# Side-chain swaps in a minibinder against a Clostridium DUF6673 protein

The target is a DUF6673 domain-containing protein from Clostridium, or possibly one domain of it.

Target sequence: MIKINGVEFEFDPFDADEVEKGEKELEKVARKLENPPKNLKSKSESIRYTVKCVGDFLNAVLGEDAAEKVFKGKANFRIAMKAFIEMKEEMVKQDIELEKYMENKLGKYSPNRLERRKNNFNKNKRR

Starting binder: DIVPFLLLFFSFRFRAFIVIFKMLIMWIRMLIQDDEEKKDDDDDDDDDAELLQMMLRQLREAKERRRRFRRRYRAYLARQ

Structure prediction before any mutation:
């Protein structure tokens, strides 16, 4: 169970079919946003297009009425942005678990350790 | 061992996120620039600035994660 704009949905970021669907729909959103219709002439039309892109993504991944539940009948840009961020955070939970595993197994290649050594080198508190 | 396939998979996933967040940031900037004449609506200005910062943070995180997964993928291949 996940919560998007206060609405609960079934989603399992560790299920293979749900991950595959999510990847395909993510690529569709990217292509749609990179190639908007030429006839978007106003701010209102641009908002509606973006809301539709995010809504179609939510419907495809969370169920056919997900966008209706999340947007509650409002073509609202802020709802779309926050909903997408929340969905992205759920989708990447597997990535986060793998990253933790890799740090435990390959810890000496942590980028943060290299960044910290540079910062300590500039510290000038060799006392 | 599925580790290298996952590293490559997640690298491509975060590339998609980078594209999406770049486009969304472009849309936010266009909306904010067009609304500069509505500076009297203080509530909207603060929310738009916060939203822009959230999206910029998302873009930076996606770039960092993709870079890490790619680096680890190359390191894994070098051990083979």
């Amino acid at each position: 169970m996940i919560k998007i704009n206060g609405v609960e949905f079934e989603f399992d970021p560790f299920d293979a079919d749900e991950v595959e669907k999510g990847e395909k729909e993510l690529e569709k959103v990217a292509r749609k946003l990179e190639n908007p219709p030429k006839n978007l002439k106003s701010k209102s039309e641009s908002i509606r297009y973006t809301v539709k892109c995010v809504g179609d993504f939510l419907n495809a991944v969370l169920g056919e009425d997900a966008a209706e539940k999340v947007f509650k009948g409002k073509a609202n840009f802020r709802i779309a942005m926050k909903a997408f961020i929340e969905m992205k955070e759920e989708m990447v939970k597997q990535d986060i678990e793998l990253e933790k595993y890799m740090e435990n197994k390959l810890g000496k290649y942590s980028p943060n350790r290299l960044e910290r050594r540079k910062n300590n080198f500039n510290k000038n508190k060799r006392r | 061992d599925i580790v290298p396939f996952l590293l490559l998979f997640f690298s491509f996933r975060f590339r998609a996120f980078i594209v999406i967040f770049k486009m969304l940031i472009m849309w936010i900037r266009m909306l904010i620039q067009d609304d500069e004449e509505k500076k009297d609506d203080d509530d909207d200005d603060d929310d738009d600035a916060e939203l822009l910062q959230m999206m910029l943070r998302q873009l930076r995180e996606a770039k960092e994660r993709r870079r890490r997964f790619r680096r680890r993928y190359r390191a894994y291949l070098a051990r083979q």

All structures and binding outcomes here are computational estimates, and none has been measured.

## The middle of the first helix

Step 1 puts valine in place of the binder's Ile20, which rests against the target's Leu26, Val29, Ala30 and Phe84. With this swap, the target is predicted to be engaged far worse than by the parent, meaning the best design so far, which is kept. No reliable pose emerges. Valine may underfill this hydrophobic patch, but there are no contacts to confirm that.

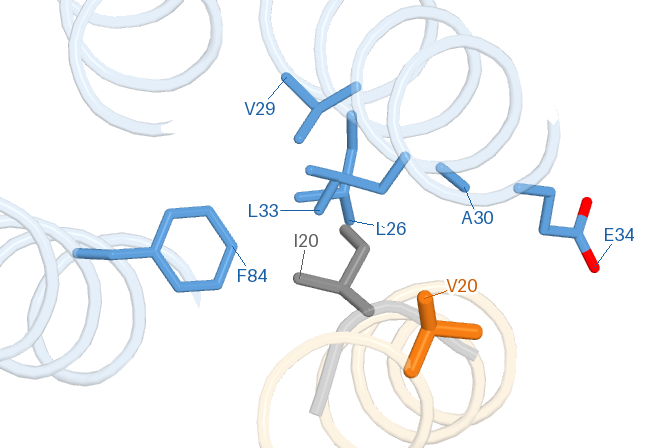
Valine in place of Ile20, overlaid on the parent's pose near the target's Leu26, Val29, Ala30 and Phe84, with the old side chain gray, the new one orange and target residues blue. The close-ups each come from a single predicted structure, whose polar contacts are dashed; a bond that most other predictions lack is treated as absent in the text.

Step 2 tries leucine in place of the binder's Ala16, which touches the target's Leu26. The prediction is a large regression from the parent. The model cannot place this variant with confidence, perhaps because leucine needs more room than the site offers.

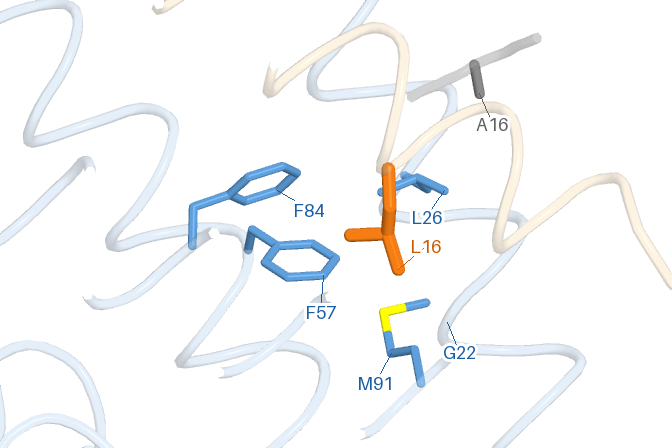
Leucine in place of Ala16, overlaid on the parent's pose near the target's Leu26, Phe84 and Met91.

## The region around the target's Asp95

Step 3 places methionine at the binder's Phe10, whose ring lies against the target's Asp95 and Leu98. Modelled binding shows a large loss relative to the parent. Methionine reaches the same residues, but the pose shifts and the binder's Leu51 leaves the target's Phe77. The local contacts do not explain a loss this large.

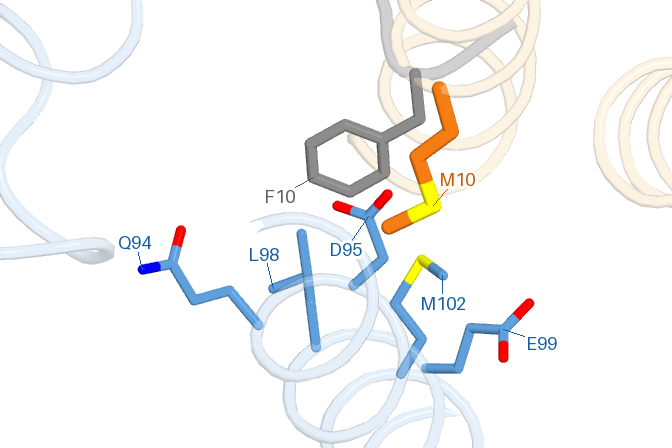
Methionine in place of Phe10, with the target's Asp95, Leu98 and Met102.

Step 4 combines histidine in place of the binder's Arg13, aspartate in place of Phe21 and glutamine in place of Asp48. Arg13 forms salt bridges with the target's Glu23 and Asp95 and a hydrogen bond to its Met91 backbone. Phe21 contacts the target's Phe84 and Lys88, and Asp48 pairs with its Arg78. Predicted binding moves sharply downward, and no dependable pose is found. Lost charge pairs or a carboxylate beside a hydrophobic surface could each be responsible.

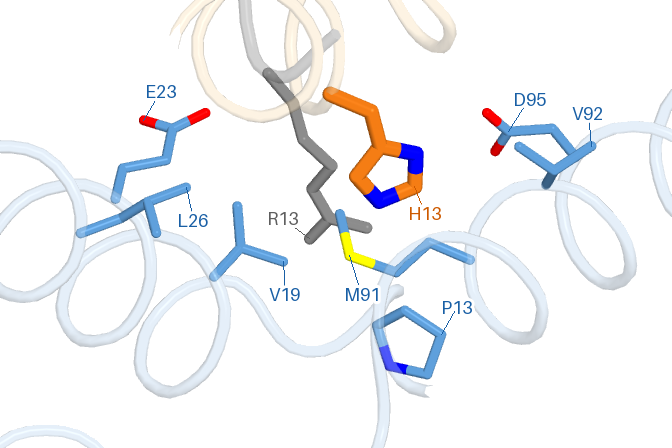
Histidine in place of Arg13, with the target's Glu23, Met91 and Asp95.

Step 5 isolates histidine in place of the binder's Arg13, the partner of the target's Glu23 and Asp95. Computed binding trails the parent's by a wide margin. The pose is again uncertain, so this swap alone could account for step 4. Histidine is shorter and mostly uncharged, and probably cannot bridge the acidic residues.

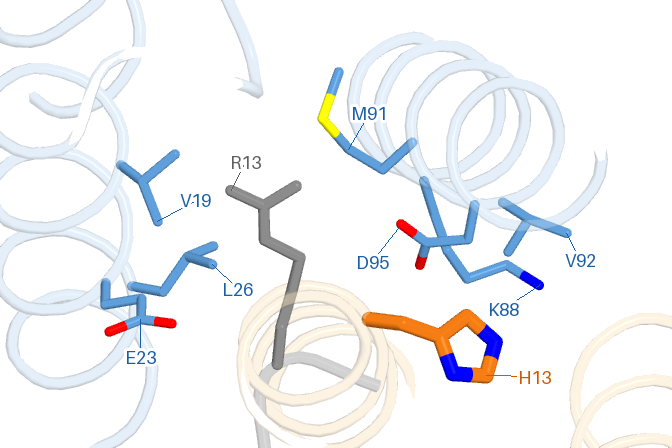
Histidine alone in place of Arg13, with the target's Glu23, Met91 and Asp95.

Step 6 introduces lysine in place of that same Arg13, glutamine in place of Phe17 and histidine in place of Leu24. The binder's Phe17 sits among the target's Leu26, Phe84, Lys88 and Val92, while Leu24 meets its Leu33 and Met81. On this prediction, the swaps would make binding much weaker. No credible pose results. Polar groups at the hydrophobic center are a plausible cause, so lysine cannot be judged separately.

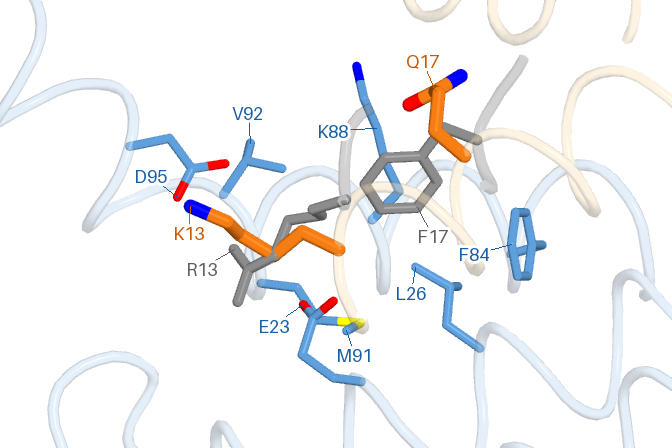
Lysine in place of Arg13 and glutamine in place of Phe17, overlaid on the parent's pose near the target's Glu23, Leu26, Phe84 and Asp95.

## The edges of the interface

Step 7 puts isoleucine in place of both Val19 and Leu31 in the binder, and aspartate in place of Glu61. Val19 touches the target's Ala30 and Glu34, Leu31 its Lys43, Ile47 and Phe77, and Glu61 pairs with its Lys88. The variant is expected to engage the target less well than the parent. Ile19 and Asp61 keep their partners, whereas Ile31 makes no lasting contact. That points to position 31, although the swaps are not separated.

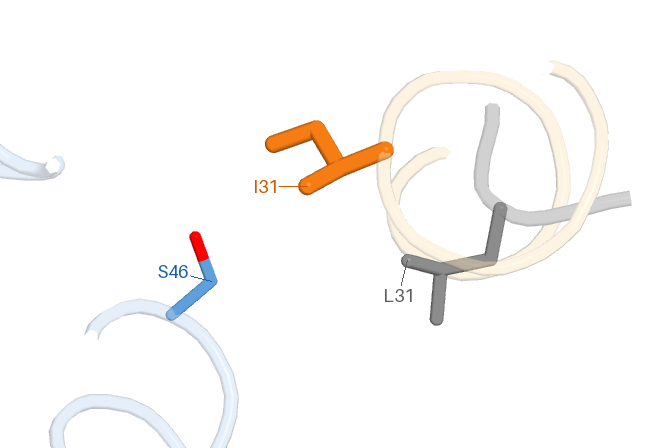
Isoleucine in place of Leu31 near the target's Ser46, with the parent overlaid on the new pose.

Step 8 brings lysine in place of the binder's Phe10, glutamate in place of Asp48 and glutamine in place of Arg68. The old residues contact the target's Asp95 and Leu98, its Arg78, and its Glu99, respectively. The computed result is a steep regression from the parent. The pose shifts, Lys10 keeps only Asp95, and the salt bridges to Arg78 and Glu99 disappear. Losing hydrophobic cover over Leu98 may contribute, but no swap can be singled out.

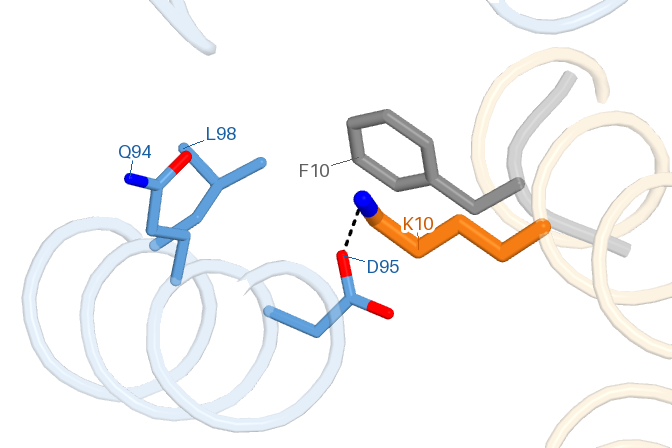
Lysine in place of Phe10, with the target's Gln94, Asp95 and Leu98.

Step 9 tries arginine in place of the binder's Val19, next to the target's Ala30 and Glu34. Predicted binding shows a gain over the parent, and this variant becomes the new parent. Arg19 still touches Ala30 and adds salt bridges to the target's Glu27 and Glu34, although the binder's Glu61 loses its bridge to the target's Lys88. A long, positive side chain probably suits this acidic rim because it reaches charges that valine cannot pair with.

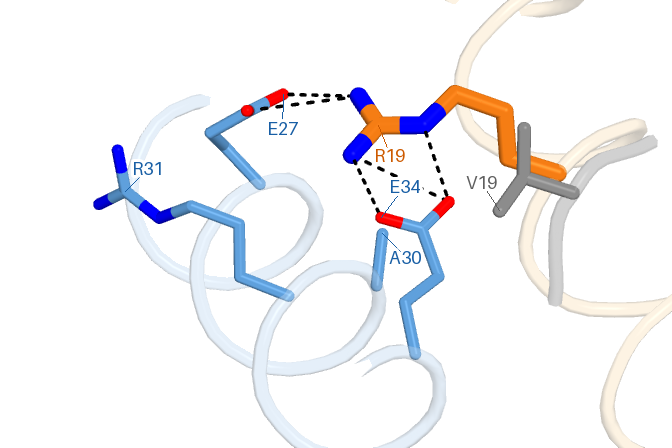
Arginine in place of Val19, with the target's Glu27, Ala30 and Glu34.

Step 10 makes a single swap, glutamate in place of the binder's Asp48, the partner of the target's Arg78. Modelled binding moves in neither direction to any real extent, and the parent stays. Glu48 gives up the salt bridge and only grazes the target's Lys43, suggesting that this peripheral charge pair is dispensable.

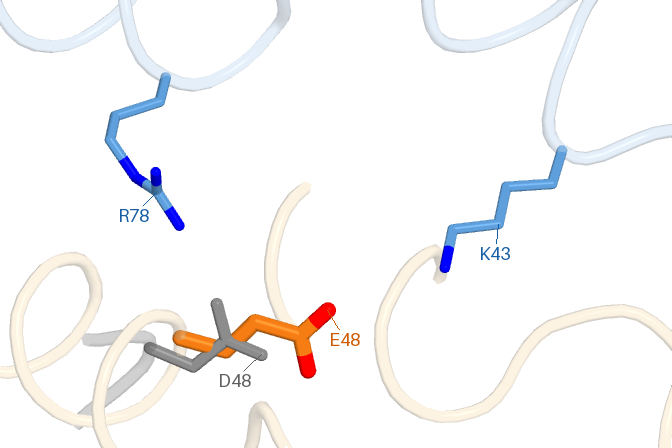
Glutamate in place of Asp48, with the target's Lys43 and Arg78.

Step 11 sets arginine in place of the binder's Phe69, which in this parent lies against the target's Asp95 and Glu99. Predicted binding falls behind the parent's. Arg69 forms salt bridges with both acids, but the binder's Arg13 loses its hydrogen bond to the target's Met91 backbone and its packing against Glu23. The new charge pairs apparently do not repay the loss of the ring and the disturbance nearby.

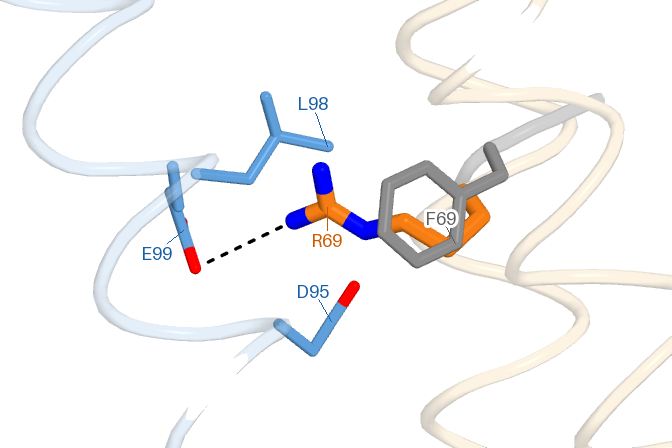
Arginine in place of Phe69, with the target's Asp95, Leu98 and Glu99.

## Along the face of the first helix

Step 12 puts glutamate in place of the binder's Arg13, which bridges the target's Glu23 and Asp95. By this prediction, the swap would weaken binding greatly. Glu13 loses the salt bridges and brings a negative charge close to Asp95. Together with the histidine result, this suggests that the site needs a long, positive side chain.

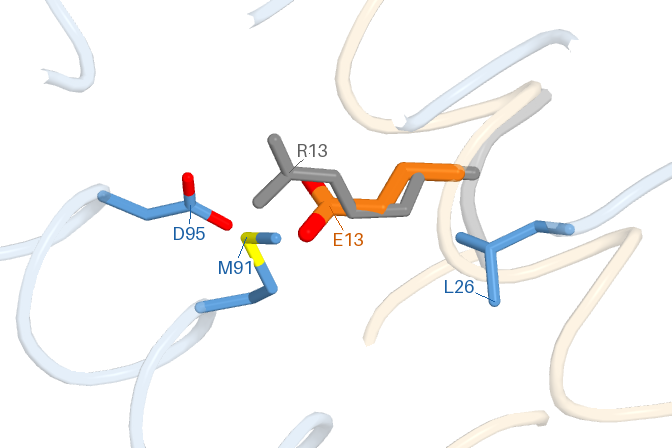
Glutamate in place of Arg13 near the target's Leu26, Met91 and Asp95, with the parent overlaid on the new pose.

Step 13 returns to valine in place of the binder's Ile20, against the target's Leu26, Val29, Ala30 and Phe84, now with Arg19 alongside. The target is predicted to be engaged about as well as by the parent, which is retained. Val20 keeps all of isoleucine's partners, though Arg19 loses its bridge to the target's Glu27. Valine can therefore fit here, and the contrast with step 1 may mean that Arg19 steadies an otherwise marginal pose.

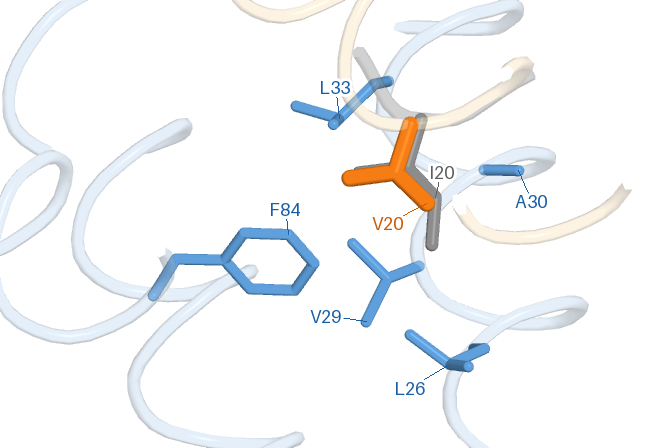
Valine in place of Ile20, with the target's Leu26, Val29, Ala30 and Phe84.

Step 14 combines methionine in place of the binder's Phe10, phenylalanine in place of Leu31 and glycine in place of Ala75. Phe10 touches the target's Gln94, Asp95 and Leu98, Leu31 its Lys43, Ile47 and Phe77, and Ala75 nothing consistently. The prediction is essentially no change, so the parent stands. Met10 contacts the target's Asp95 and Glu99, Phe31 keeps leucine's partners and adds Ser46, and Gly75 makes no stable contact. Methionine is tolerated here, unlike in step 3, possibly helped by Arg19 or Phe31.

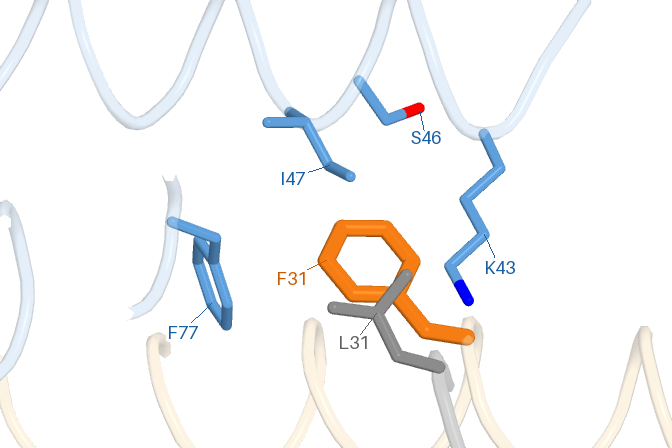
Phenylalanine in place of Leu31, with the target's Lys43, Ser46, Ile47 and Phe77.

Step 15 places proline at the binder's Leu31, which meets the target's Lys43, Ile47 and Phe77. Computed binding shows a heavy loss relative to the parent. Pro31 has no lasting contact, and the binder's Phe17 slips off the target's Phe84 and Val92. Proline lacks a backbone amide hydrogen, so it probably distorts the helix as well as vacating the patch.

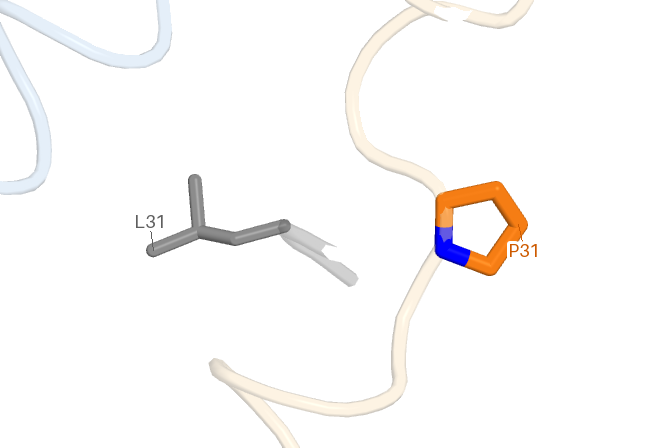
Proline in place of Leu31, with the parent overlaid on the new pose and no target residue near enough to draw.

Step 16 uses histidine in place of the binder's Arg13, alanine in place of Leu31 and tyrosine in place of Arg60. Arg13 bridges the target's Glu23 and Asp95, Leu31 touches its Lys43, Ile47 and Phe77, and Arg60 has no regular partner. The predicted direction is steeply downward. His13 touches Glu23 and hydrogen-bonds to Asp95 without salt bridges, Ala31 reaches only Lys43, and Tyr60 stays clear. Both lost charge and lost packing probably count.

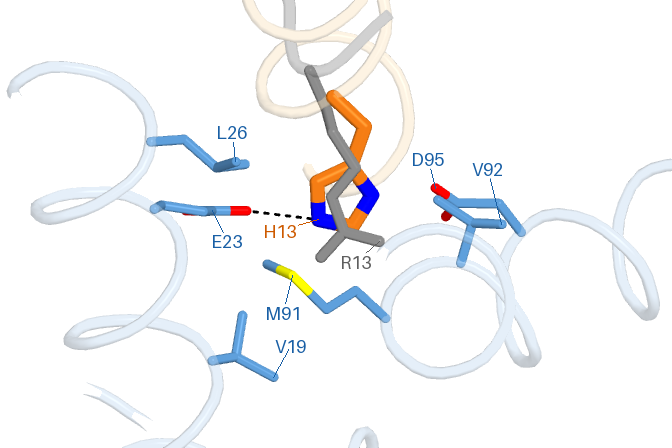
Histidine in place of Arg13, with the target's Glu23, Met91 and Asp95.

## The end of the first helix and the second helix

Step 17 introduces methionine in place of the binder's Asp34, aspartate in place of Glu50 and phenylalanine in place of Tyr76. None of the old residues contacts the target consistently. Modelled binding surpasses the parent's, and all three swaps are carried forward. Met34 lies against the target's Ser42 and Lys43, and the binder's Trp27 gains a hydrogen bond to the target's Leu33 backbone. Asp50 and Phe76 remain out of contact. Methionine extending the packed surface is the likeliest explanation, but it is not tested alone.

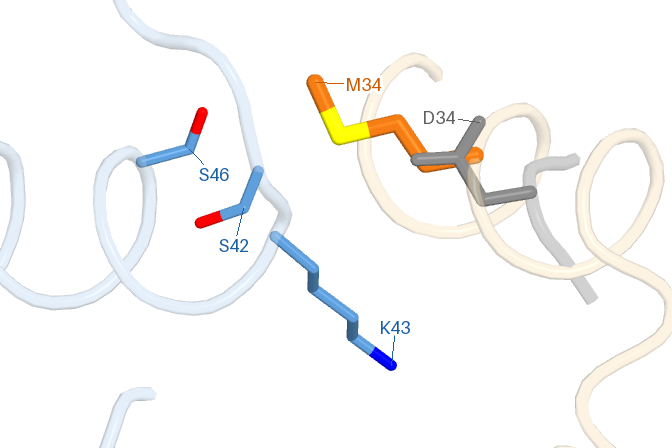
Methionine in place of Asp34, with the target's Ser42, Lys43 and Ser46.

Step 18 tries threonine in place of the binder's Leu51, which rests on the target's Phe77, Arg78 and Met81. On this prediction, binding would be far weaker than the parent's. Thr51 retains only Met81. A short, polar side chain that favors helices less probably leaves this largely hydrophobic patch poorly covered.

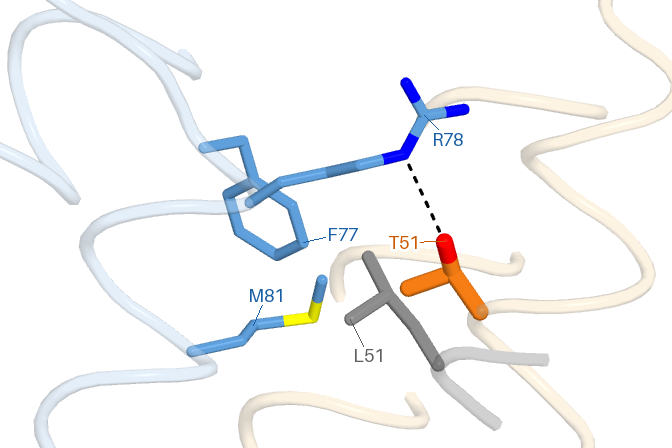
Threonine in place of Leu51, with the target's Phe77, Arg78 and Met81.

Step 19 puts histidine in place of the binder's Phe69, against the target's Asp95 and Glu99. The target is expected to be engaged much less well than by the parent. His69 hydrogen-bonds to Glu99 but leaves Asp95, and the binder's Arg13 again loses its bond to the target's Met91 backbone. As with arginine, a polar replacement seems to unsettle neighboring contacts that the phenyl ring supports.

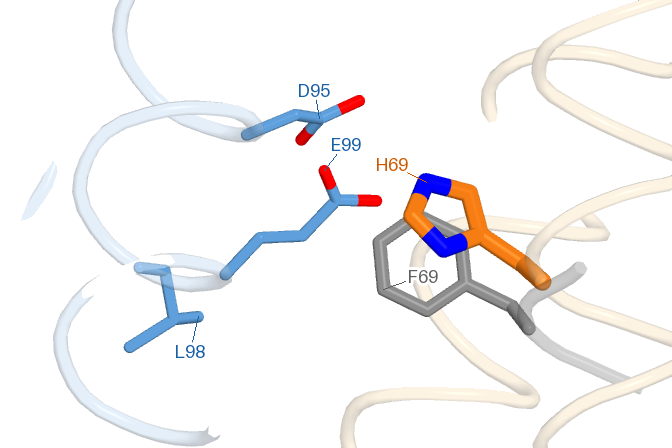
Histidine in place of Phe69, with the target's Asp95, Leu98 and Glu99.

## The complete interface

The best design comes from step 17 and differs from the start by Arg19, Met34, Asp50 and Phe76. It is predicted to bind better than the starting binder, with a confidently modelled interface.

Final binder: DIVPFLLLFFSFRFRAFIRIFKMLIMWIRMLIQMDEEKKDDDDDDDDDADLLQMMLRQLREAKERRRRFRRRYRAFLARQ

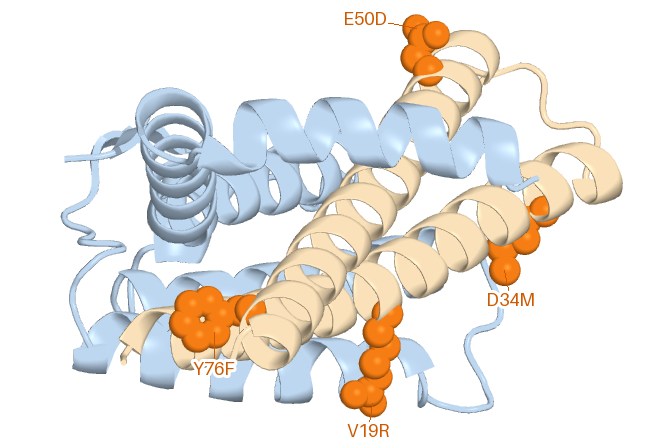
The final complex, with the target pale blue, the binder pale orange and the side chains that differ from the start as orange spheres.

The predictions favor a binder that covers the target's hydrophobic stretch, including Leu26, Leu33, Phe77, Met81 and Phe84, with nonpolar side chains. The binder's Phe17, Ile20, Phe21, Leu24, Trp27 and Leu51 supply that cover. Position 31 appears to suit leucine or phenylalanine, and methionine at 34 probably extends the contact. Alanine is preferred to leucine at 16, and phenylalanine is the safest choice at 10 and 69. Valine at 20 and methionine at 10 are tolerated only in some backgrounds.

Positive charge is favored at particular sites: the binder's Arg13 between the target's Glu23 and Asp95, and Arg19 beside its Glu27 and Glu34. The predictions argue against histidine or glutamate at 13, proline at 31, threonine at 51, and trading the ring at 69 for a polar group, even one that gains salt bridges or hydrogen bonds.